# Stepwise mutation of an antibody Fv against a DUF5666 protein

The starting design was an antibody Fv modelled against a DUF5666 domain-containing protein from Pseudomonadota. All structures and binding changes described here were computed, and none was observed in an experiment.

Target: MSNRLTMGVALAMVVGLALHTSAGFGQNVIEGTVAGTKLTRCTFKPGGCEGTLILETQGEGKIARITINVPLGTPIKKGDEDVYLPTLNGKAVSIVHITERGEKIAKSIEVRTVKP

Starting design: VH: EVQLQESGPSLVKPSQTLSLTCSVTGDSSESVFWSWIRKFPGNKLEYMGYITVNGITVYHPSLKSRISITRDTSKNQYYLQLNSVTTEDTATYYCASETLGVWGAGTTVTVSS VL: DIVLTQSPATLSVTPGDSVSLSCRASQSVEIFLHWYQQKSHESPRLLIKYASTLLSGIPSRFSGSGSGTDFTLSINSVETEDFGMYFCQQSNDDPITFGGGTKLEIK

The two are predicted to dock like this:
């Protein structure tokens, strides 16, 4: 019966948001595929490329595009490796973000490995 | 994996323009910074400048008036031009992908009359 | 420009010795200090990034330490293939700069 799976998924969605997304106060986790990036500055330091990214997400069977600001110094990881914002194009990612004045601001980005 | 190879003249006369090509093979999709570095006689290294995947260039201030780094993404090639060379520009020139930690084999350029 | 001063300029050792190479920055580069090896007739090879992170494929006898202005590359039990030039490089500030190098040679 799917009630336990639905309770587990709904409880894991709510409890999973509380348990799996309990990063910090005012922070949310969003996952999706990066549809594009725009750069304003690049340096060699970790998180040294700043700009914006467009995230494609699925929610309730809908695809949405969300612009997320990526400030200089935002940690971007692929496993244990620091990578730069423009390498994210086409990649599946998990983003910890906050919302300030209607703008989403990344606090960290993790590349998720997707095998074809 | 990525491989880089420099090409161009080995001898250039003073006051001429030094032009070098960096040819890239293999999967370079993770590369963000494409750099030119040179090694002078006496083992001194100078980071000349770089171009990003989006075309932003940054040059060493001492070279800013005479350096140009450009790219042709359709050929997967990166170019160095250094104008008005002198004998002090004699060096081994390398291209590199800093994000992949890969350097070309280098090409030695002598500036002599 | 941030000046990186490497010492000693030359280090003569016997295989099996353990050595430390110094890099001092004229101002803080935080952890944005990297180490390269260049053997005769080869291009530079990145060994360590961000002061202490060993790159994949680099032997574990290499290690790096330090932050701010003082950095050390250590080689435990030098092997014959380790002889060559070692350079530090900072990426904290533009322009990116290199140290003058340390030559590791056989005694």
């Amino acid at each position: 019966m799917s009630n336990r799976l639905t309770m587990g998924v709904a409880l894991a969605m709510v409890v999973g948001l509380a348990l799996h997304t309990s990063a910090g106060f005012g922070q949310n986790v969003i996952e999706g595929t990066v549809a594009g990036t725009k750069l304003t500055r690049c340096t060699f330091k970790p998180g040294g490329c700043e700009g914006t990214l467009i995230l494609e997400t699925q929610g309730e069977g809908k695809i949405a595009r969300i612009t997320i600001n990526v400030p200089l110094g935002t940690p971007i990881k692929k496993g244990d490796e620091d990578v730069y914002l423009p390498t994210l194009n086409g990649k599946a990612v998990s983003i910890v973000h906050i919302t300030e004045r209607g703008e989403k601001i990344a606090k960290s980005i993790e590349v998720r490995t997707v095998k074809p | 994996e990525v491989q880089l190879q420099e090409s161009g003249p080995s001898l250039v006369k003073p006051s001429q323009t030094l032009s070098l090509t960096c040819s890239v093979t293999g999967d370079s999709s993770e590369s963000v910074f494409w750099s030119w570095i040179r090694k002078f006689p006496g083992n001194k290294l100078e980071y000349m400048g770089y171009i990003t995947v989006n075309g932003i260039t940054v040059y060493h201030p001492s070279l800013k008036s005479r350096i140009s780094i450009t790219r042709d993404t359709s050929k997967n090639q990166y170019y160095l031009q250094l104008n008005s060379v002198t004998t002090e520009d004699t060096a081994t020139y390398y291209c590199a992908s800093e994000t992949l930690g890969v350097w070309g084999a280098g090409t030695t350029v002598t500036v002599s009359s | 420009d941030i000046v990186l001063t490497q010492s000693p300029a030359t280090l003569s050792v016997t295989p099996g010795d353990s050595v430390s190479l110094s890099c001092r920055a004229s101002q803080s580069v935080e952890i944005f200090l990297h180490w390269y090896q260049q053997k005769s007739h080869e291009s530079p090879r990145l060994l360590i990034k961000y002061a202490s992170t060993l790159l994949s494929g680099i032997p574990s006898r290499f290690s790096g330490s330090g932050s701010g202005t003082d950095f050390t590359l250590s080689i435990n039990s030098v092997e014959t293939e380790d002889f060559g030039m070692y350079f530090c490089q900072q990426s904290n500030d533009d322009p990116i700069t290199f140290g003058g190098g340390t030559k590791l040679e056989i005694k």

Residues are numbered sequentially along each chain. Antibody residues are marked VH or VL, and all others are the target's.

The Fv sat over the target loop from T40 to P46. VH F33, Y47, Y50 and E98 gathered around F44, together with VL S91 and I96. On one side, VL met K45 and P46. On the other, VH reached L39, Y84 and P86, and VH E30 formed a salt bridge with K91.

Each step mutated the template, meaning the best design so far, and was compared with it.

## 1. VL positions 30 and 32

The mutations were E to Q at position 30 and F to K at position 32, both in CDR-L1. VL E30 had no steady contact, while VL F32 rested on K45 and P46.

This binder was predicted to bind far more weakly than the template, and no reliable pose emerged. Removing a negative charge and adding a positive one near K45 may have caused repulsion.

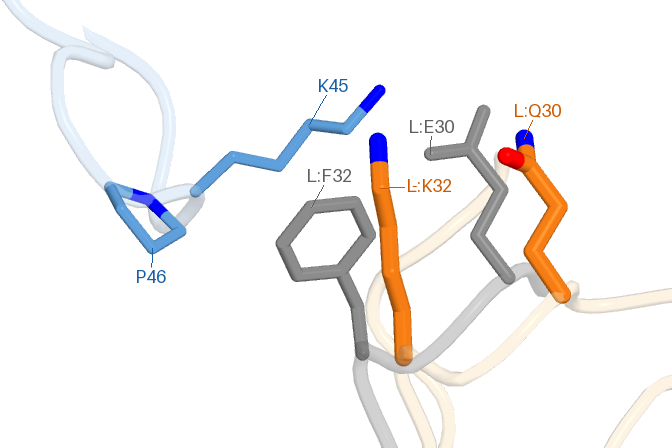
VL E to Q at position 30 and F to K at position 32, overlaid on the earlier pose near K45 and P46, with old side chains gray, new ones orange and target residues blue. Each close-up shows one of several predicted models, with close polar atoms joined by dashes; the text goes by what most predictions agree on, which may be fewer bonds.

## 2. VH position 54 and VL position 32

This step combined N to S at VH position 54, which lay against L39, with F to I at VL position 32, beside K45 and P46.

The modelled association was on par with the template's, so neither mutation was kept. VH S54 still met L39, VL I32 held only P46, and VH F33 lost C49. A small polar residue and a smaller hydrophobic one apparently sufficed.

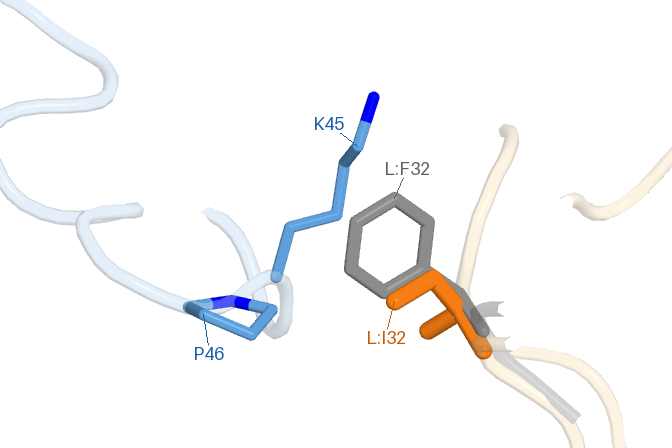
VL F to I at position 32, with target K45 and P46.

## 3. VL position 32

F to N at position 32 replaced the ring over K45 and P46 with an amide.

Predicted binding was essentially unchanged, and the template stayed. VL N32 touched only K45. VL K49 gained a salt bridge to E81, and VL Y50 hydrogen-bonded to Y84 and the F44 backbone. Meanwhile, hydrogen bonds from VH Y50 to the C42 backbone and VL N92 to K45 disappeared, as did the contact of VH F33 with C49. Gains and losses may have cancelled.

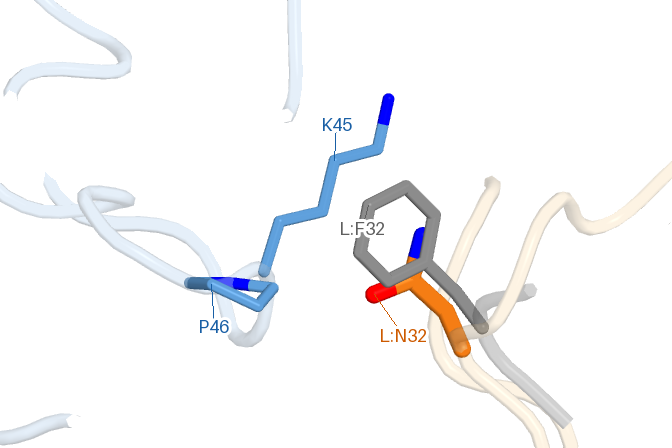
VL F to N at position 32, with target K45 and P46.

## 4. VH position 33

F to A at position 33 removed a CDR-H1 ring that lay against C42, T43, F44, C49 and Y84.

In the model, this variant performed far worse than the template and had no dependable pose. A methyl group probably could not fill the space between the target loop and Y84.

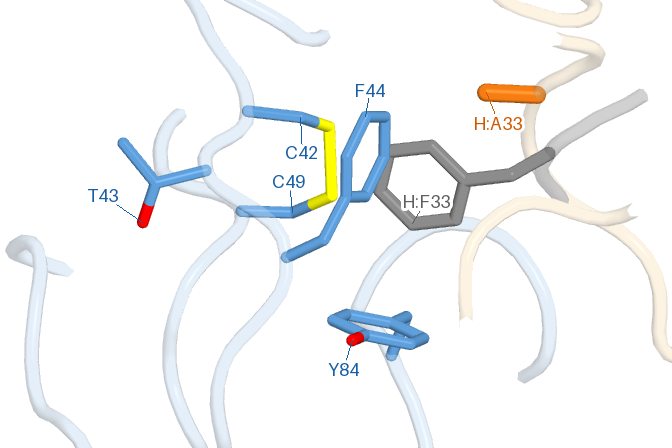
VH F to A at position 33, with target C42, T43, F44, C49 and Y84.

## 5. VH position 101

G to D at position 101 altered a CDR-H3 residue with no stable target contact.

This mutation strengthened the predicted interaction and entered the template. VH D101 made no stable contact either, so the contacts did not explain the gain. An effect on loop shape or overall charge was possible.

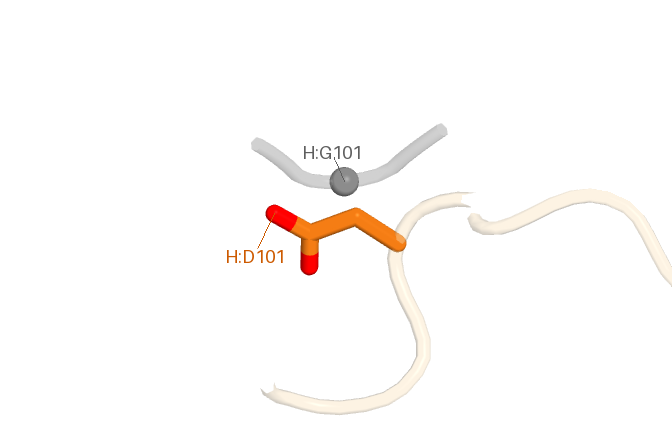
VH G to D at position 101, with no target residue close enough to draw.

## 6. VH position 99

T to S at position 99 trimmed a methyl group from a CDR-H3 residue that touched F44 and Y84.

The variant was predicted to bind more weakly and was dropped. VH S99 no longer held either ring, suggesting that the methyl supplied useful nonpolar packing.

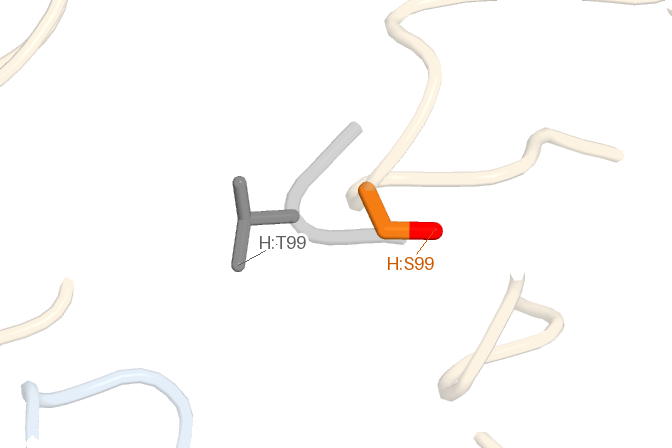
VH T to S at position 99, with the old binder overlaid on the new pose and no target residue close enough to draw.

## 7. VH position 53

V to T at position 53 introduced a hydroxyl where CDR-H2 leaned on P86.

The computed association matched the template's, and valine stayed. VH T53 lost the P86 contact, which therefore seemed to contribute little.

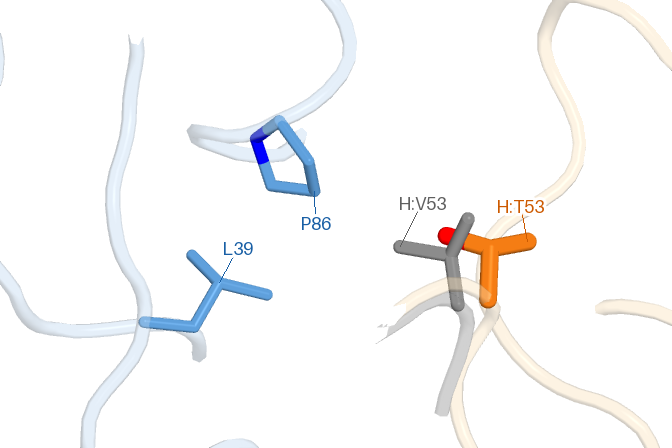
VH V to T at position 53, with target L39 and P86.

## 8. VH positions 54 and 98

N to L at position 54 accompanied E to W at position 98. VH N54 packed against L39 and hydrogen-bonded to its backbone, while VH E98 now only grazed F44.

Predicted binding fell, and the pair was discarded. VH L54 kept the packing but lacked the hydrogen bond, and VH I56 lost R41. VH W98 met F44 and hydrogen-bonded to Y84, and VH E30 gained a salt bridge to K78. The missing backbone bond or tryptophan's bulk may have outweighed these additions.

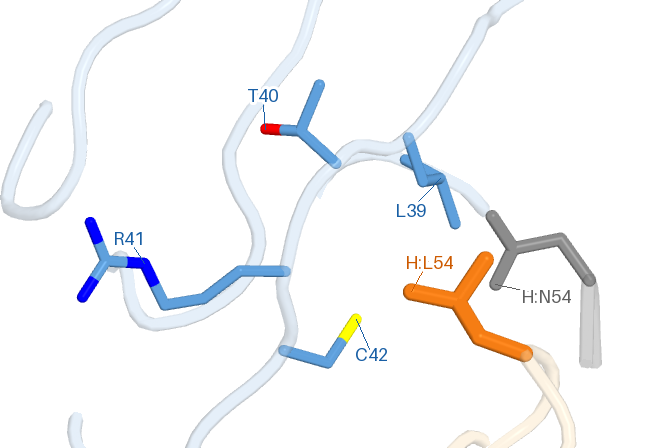
VH N to L at position 54, with target L39, T40, R41 and C42.

## 9. VH positions 33 and 54, VL position 30

VH received F to Q at position 33 and N to V at position 54, and VL received E to R at position 30. VH F33 lay between the target loop and Y84, VH N54 bonded to the L39 backbone, and VL E30 brushed K45.

The variant performed far worse in the model, without a trustworthy pose. Given step 4, losing the ring could have been enough, although arginine near K45 or valine's inability to hydrogen-bond through its side chain may have contributed.

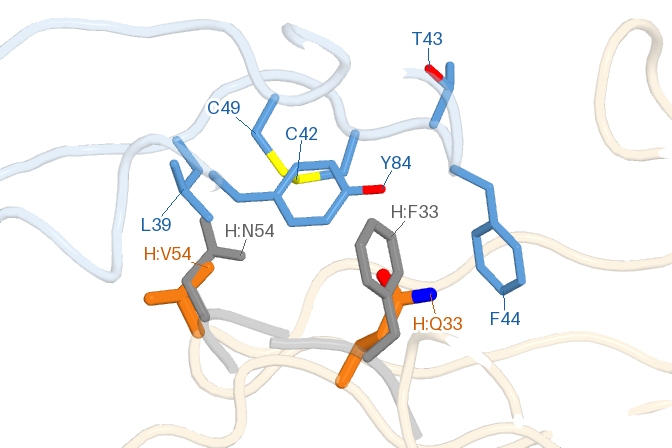
VH F to Q at position 33 and N to V at position 54, overlaid on the earlier pose with target L39, C42, T43, F44, C49 and Y84.

## 10. VH positions 50 and 100

The mutations were Y to M at position 50 and L to I at position 100. Both original residues touched F44, and VH Y50 also hydrogen-bonded to the C42 backbone.

The pair greatly weakened the predicted interaction, leaving the pose uncertain. Methionine lacks tyrosine's ring and hydroxyl, and isoleucine branches closer to the backbone than leucine. Either could have disturbed the fit around F44.

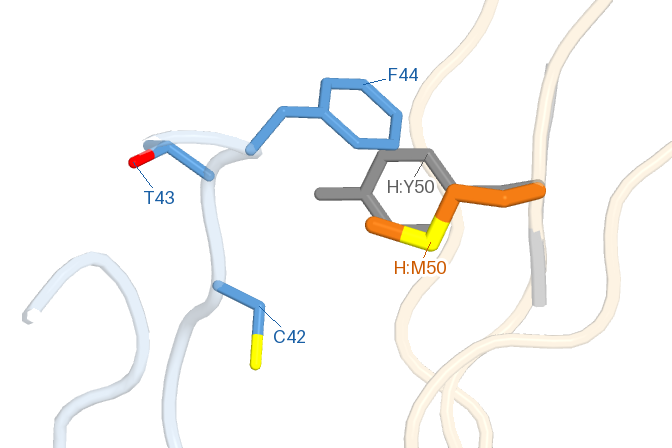
VH Y to M at position 50, with target C42, T43 and F44.

## 11. VH position 98, VL positions 92 and 94

E to G at VH position 98 joined N to E at VL position 92 and D to E at VL position 94. VH E98 skimmed F44, VL N92 hydrogen-bonded to K45, and VL D94 had no lasting contact.

This binder was predicted to bind more strongly and became the template. VL E92 formed a salt bridge with K45, VL E94 lightly touched C42 and T43, and VH G98 remained marginal to F44. Charge pairing was a plausible cause, though no mutation was tested alone.

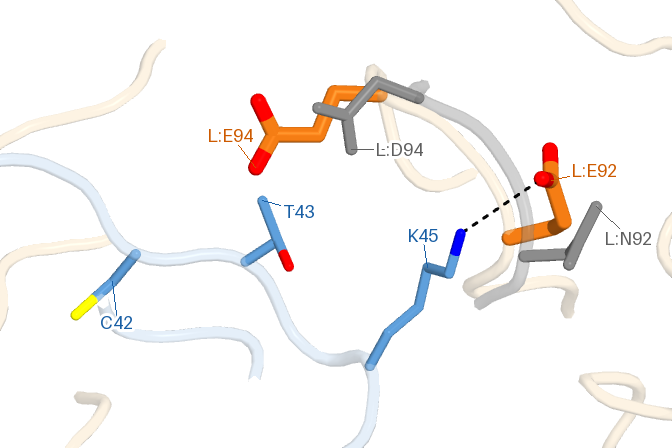
VL N to E at position 92 and D to E at position 94, with target C42, T43 and K45.

## 12. VL position 92

E to D at position 92 shortened the side chain paired with K45.

The modelled association was level with the template's, and glutamate stayed. VL D92 preserved the salt bridge, suggesting that the flexible lysine could accommodate either length.

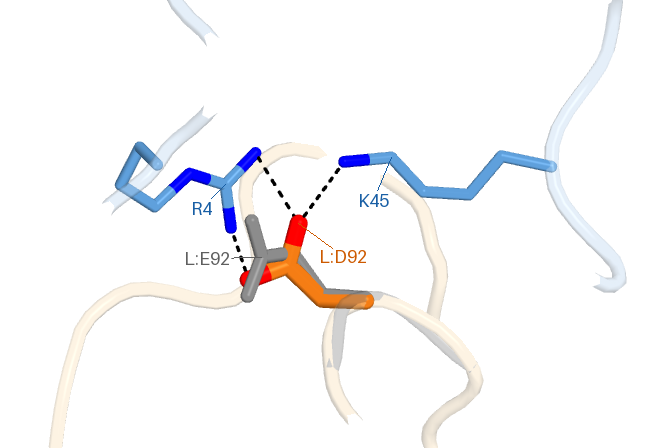
VL E to D at position 92, with the old binder overlaid on the new pose and target R4 and K45 drawn.

## 13. VH position 33, VL positions 32 and 96

This step made F to Y at VH position 33, F to L at VL position 32 and I to K at VL position 96. VH F33 contacted C42, T43, F44 and Y84, VL F32 covered K45 and P46, and VL I96 adjoined F44.

Predicted binding dropped sharply, and no convincing pose was found. Since VL position 32 had tolerated isoleucine and asparagine, the likelier causes were a charge buried beside F44 or a crowded hydroxyl at VH position 33.

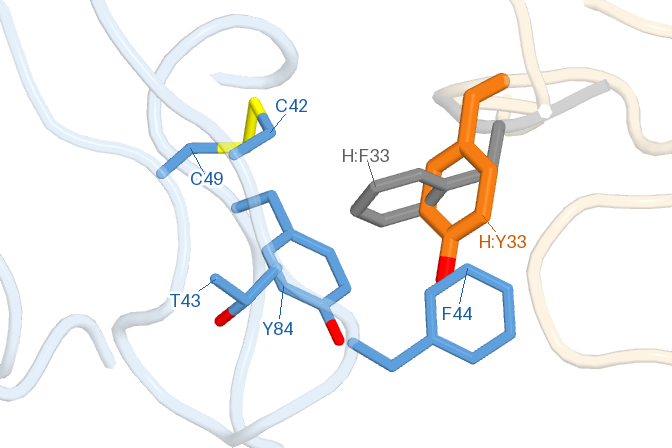
VH F to Y at position 33, overlaid on the earlier pose with target C42, T43, F44, C49 and Y84.

## 14. VH positions 54 and 56

N to Y at position 54 was paired with I to N at position 56. VH N54 rested on L39, and VH I56 lay along L39, T40 and R41.

The variant performed worse in the model and was set aside. VH Y54 hydrogen-bonded to T37 and N89 and packed against T37, L39 and P86, but VH N56 only brushed L39 and T40. Lost hydrophobic packing may have cost more than the tyrosine added.

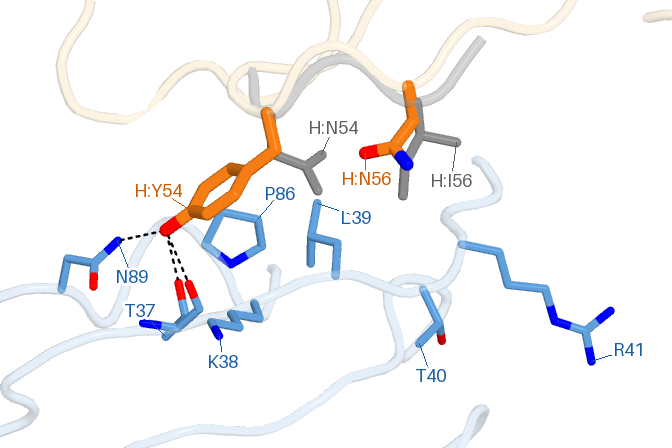
VH N to Y at position 54 and I to N at position 56, with target T37, K38, L39, T40, R41, P86 and N89.

## 15. VH positions 54 and 56

The same residues, lying against the stretch from L39 to R41, underwent N to D at position 54 and I to L at position 56.

Together they strengthened the predicted interaction and were carried forward. VH D54 packed against L39 and hydrogen-bonded to its backbone, while VH L56 lay on R41 and C42. VH F33 regained C49, and VH T52 reached L39. A short hydrogen-bond acceptor beside a hydrophobic residue seemed to suit this stretch, and nearby K38 and R41 may have favored the negative charge.

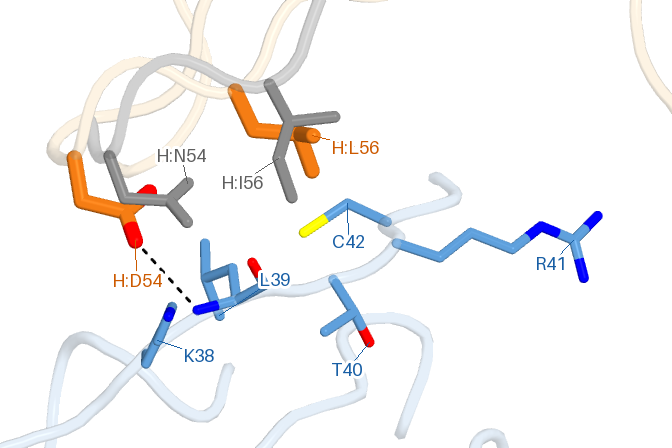
VH N to D at position 54 and I to L at position 56, with target K38, L39, T40, R41 and C42.

## 16. VH positions 31 and 58

S to V at position 31 and V to L at position 58 changed residues with no persistent target contact.

This binder was predicted to bind more strongly and replaced the template. VH V31 stayed clear of the target and VH L58 just reached C42, too little to explain the gain.

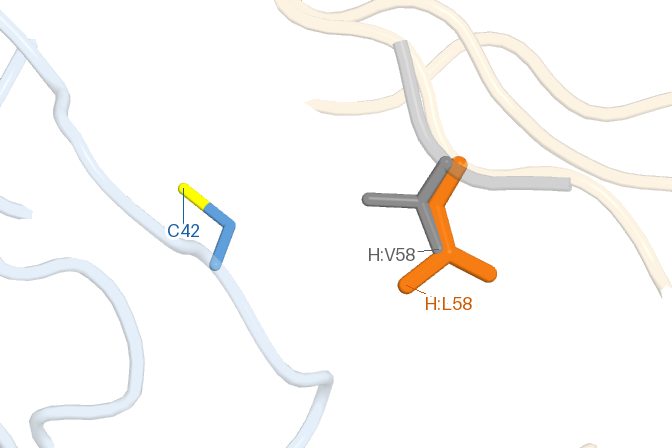
VH V to L at position 58, with target C42.

## 17. VH position 53

V to I at position 53 enlarged the side chain against P86.

The computed association was comparable to the template's, so valine remained. VH I53 still touched P86. As in step 7, this position appeared tolerant of modest changes.

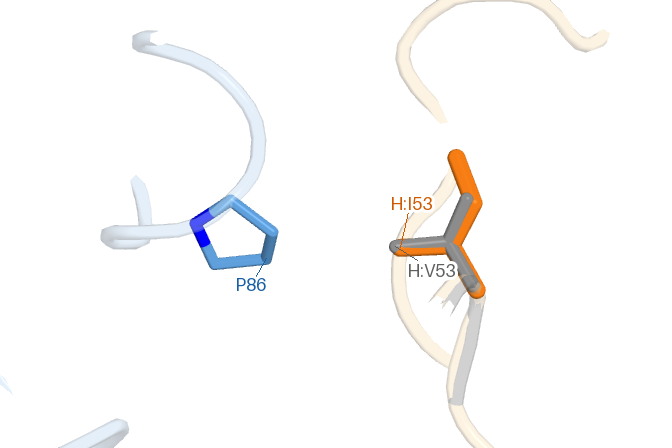
VH V to I at position 53, with target P86.

## The final design and what the target favored

The best design came from step 16 and retained the mutations of steps 5, 11 and 15. It was predicted to bind far more strongly than the start, with a confidently modelled interface.

Final design: VH: EVQLQESGPSLVKPSQTLSLTCSVTGDSSEVVFWSWIRKFPGNKLEYMGYITVDGLTLYHPSLKSRISITRDTSKNQYYLQLNSVTTEDTATYYCASGTLDVWGAGTTVTVSS VL: DIVLTQSPATLSVTPGDSVSLSCRASQSVEIFLHWYQQKSHESPRLLIKYASTLLSGIPSRFSGSGSGTDFTLSINSVETEDFGMYFCQQSEDEPITFGGGTKLEIK

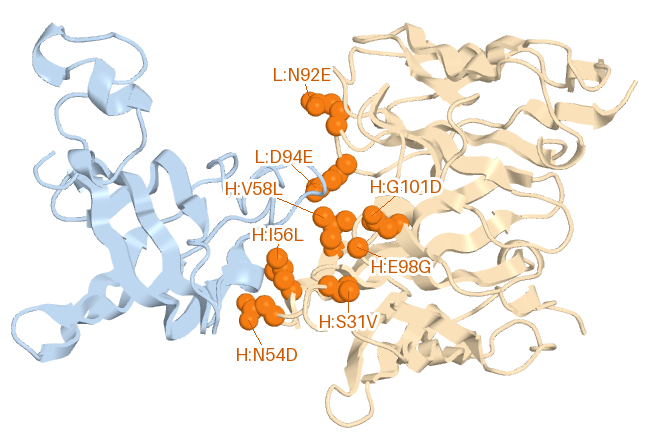
The final complex, with the target pale blue, the binder pale orange and side chains that differ from the start as orange spheres.

The predictions favored an aromatic and hydrophobic enclosure for F44, built from VH F33, Y47, Y50, T99 and L100 with VL S91 and I96. The evidence was clearest for phenylalanine at VH position 33 and threonine at VH position 99, each of which also touched Y84.

Around this core, the favored designs offered hydrogen bonds to the target backbone, from VH Y50 to C42 and from a short polar residue such as VH D54 to L39. They placed a hydrophobic residue at VH position 56 and acids opposite lysines: either acid at VL position 92 for K45, and the untested VH E30 for K91. VH position 53 and VL position 32 accepted several neutral side chains.

The predictions argued against shrinking the side chains around F44. Less certainly, because these mutations came in combinations, they disfavored positive charge near K45 or F44 and larger or nonpolar residues at VH position 54. New contacts alone did not ensure better predicted binding, and some gains arose at positions that scarcely met the target.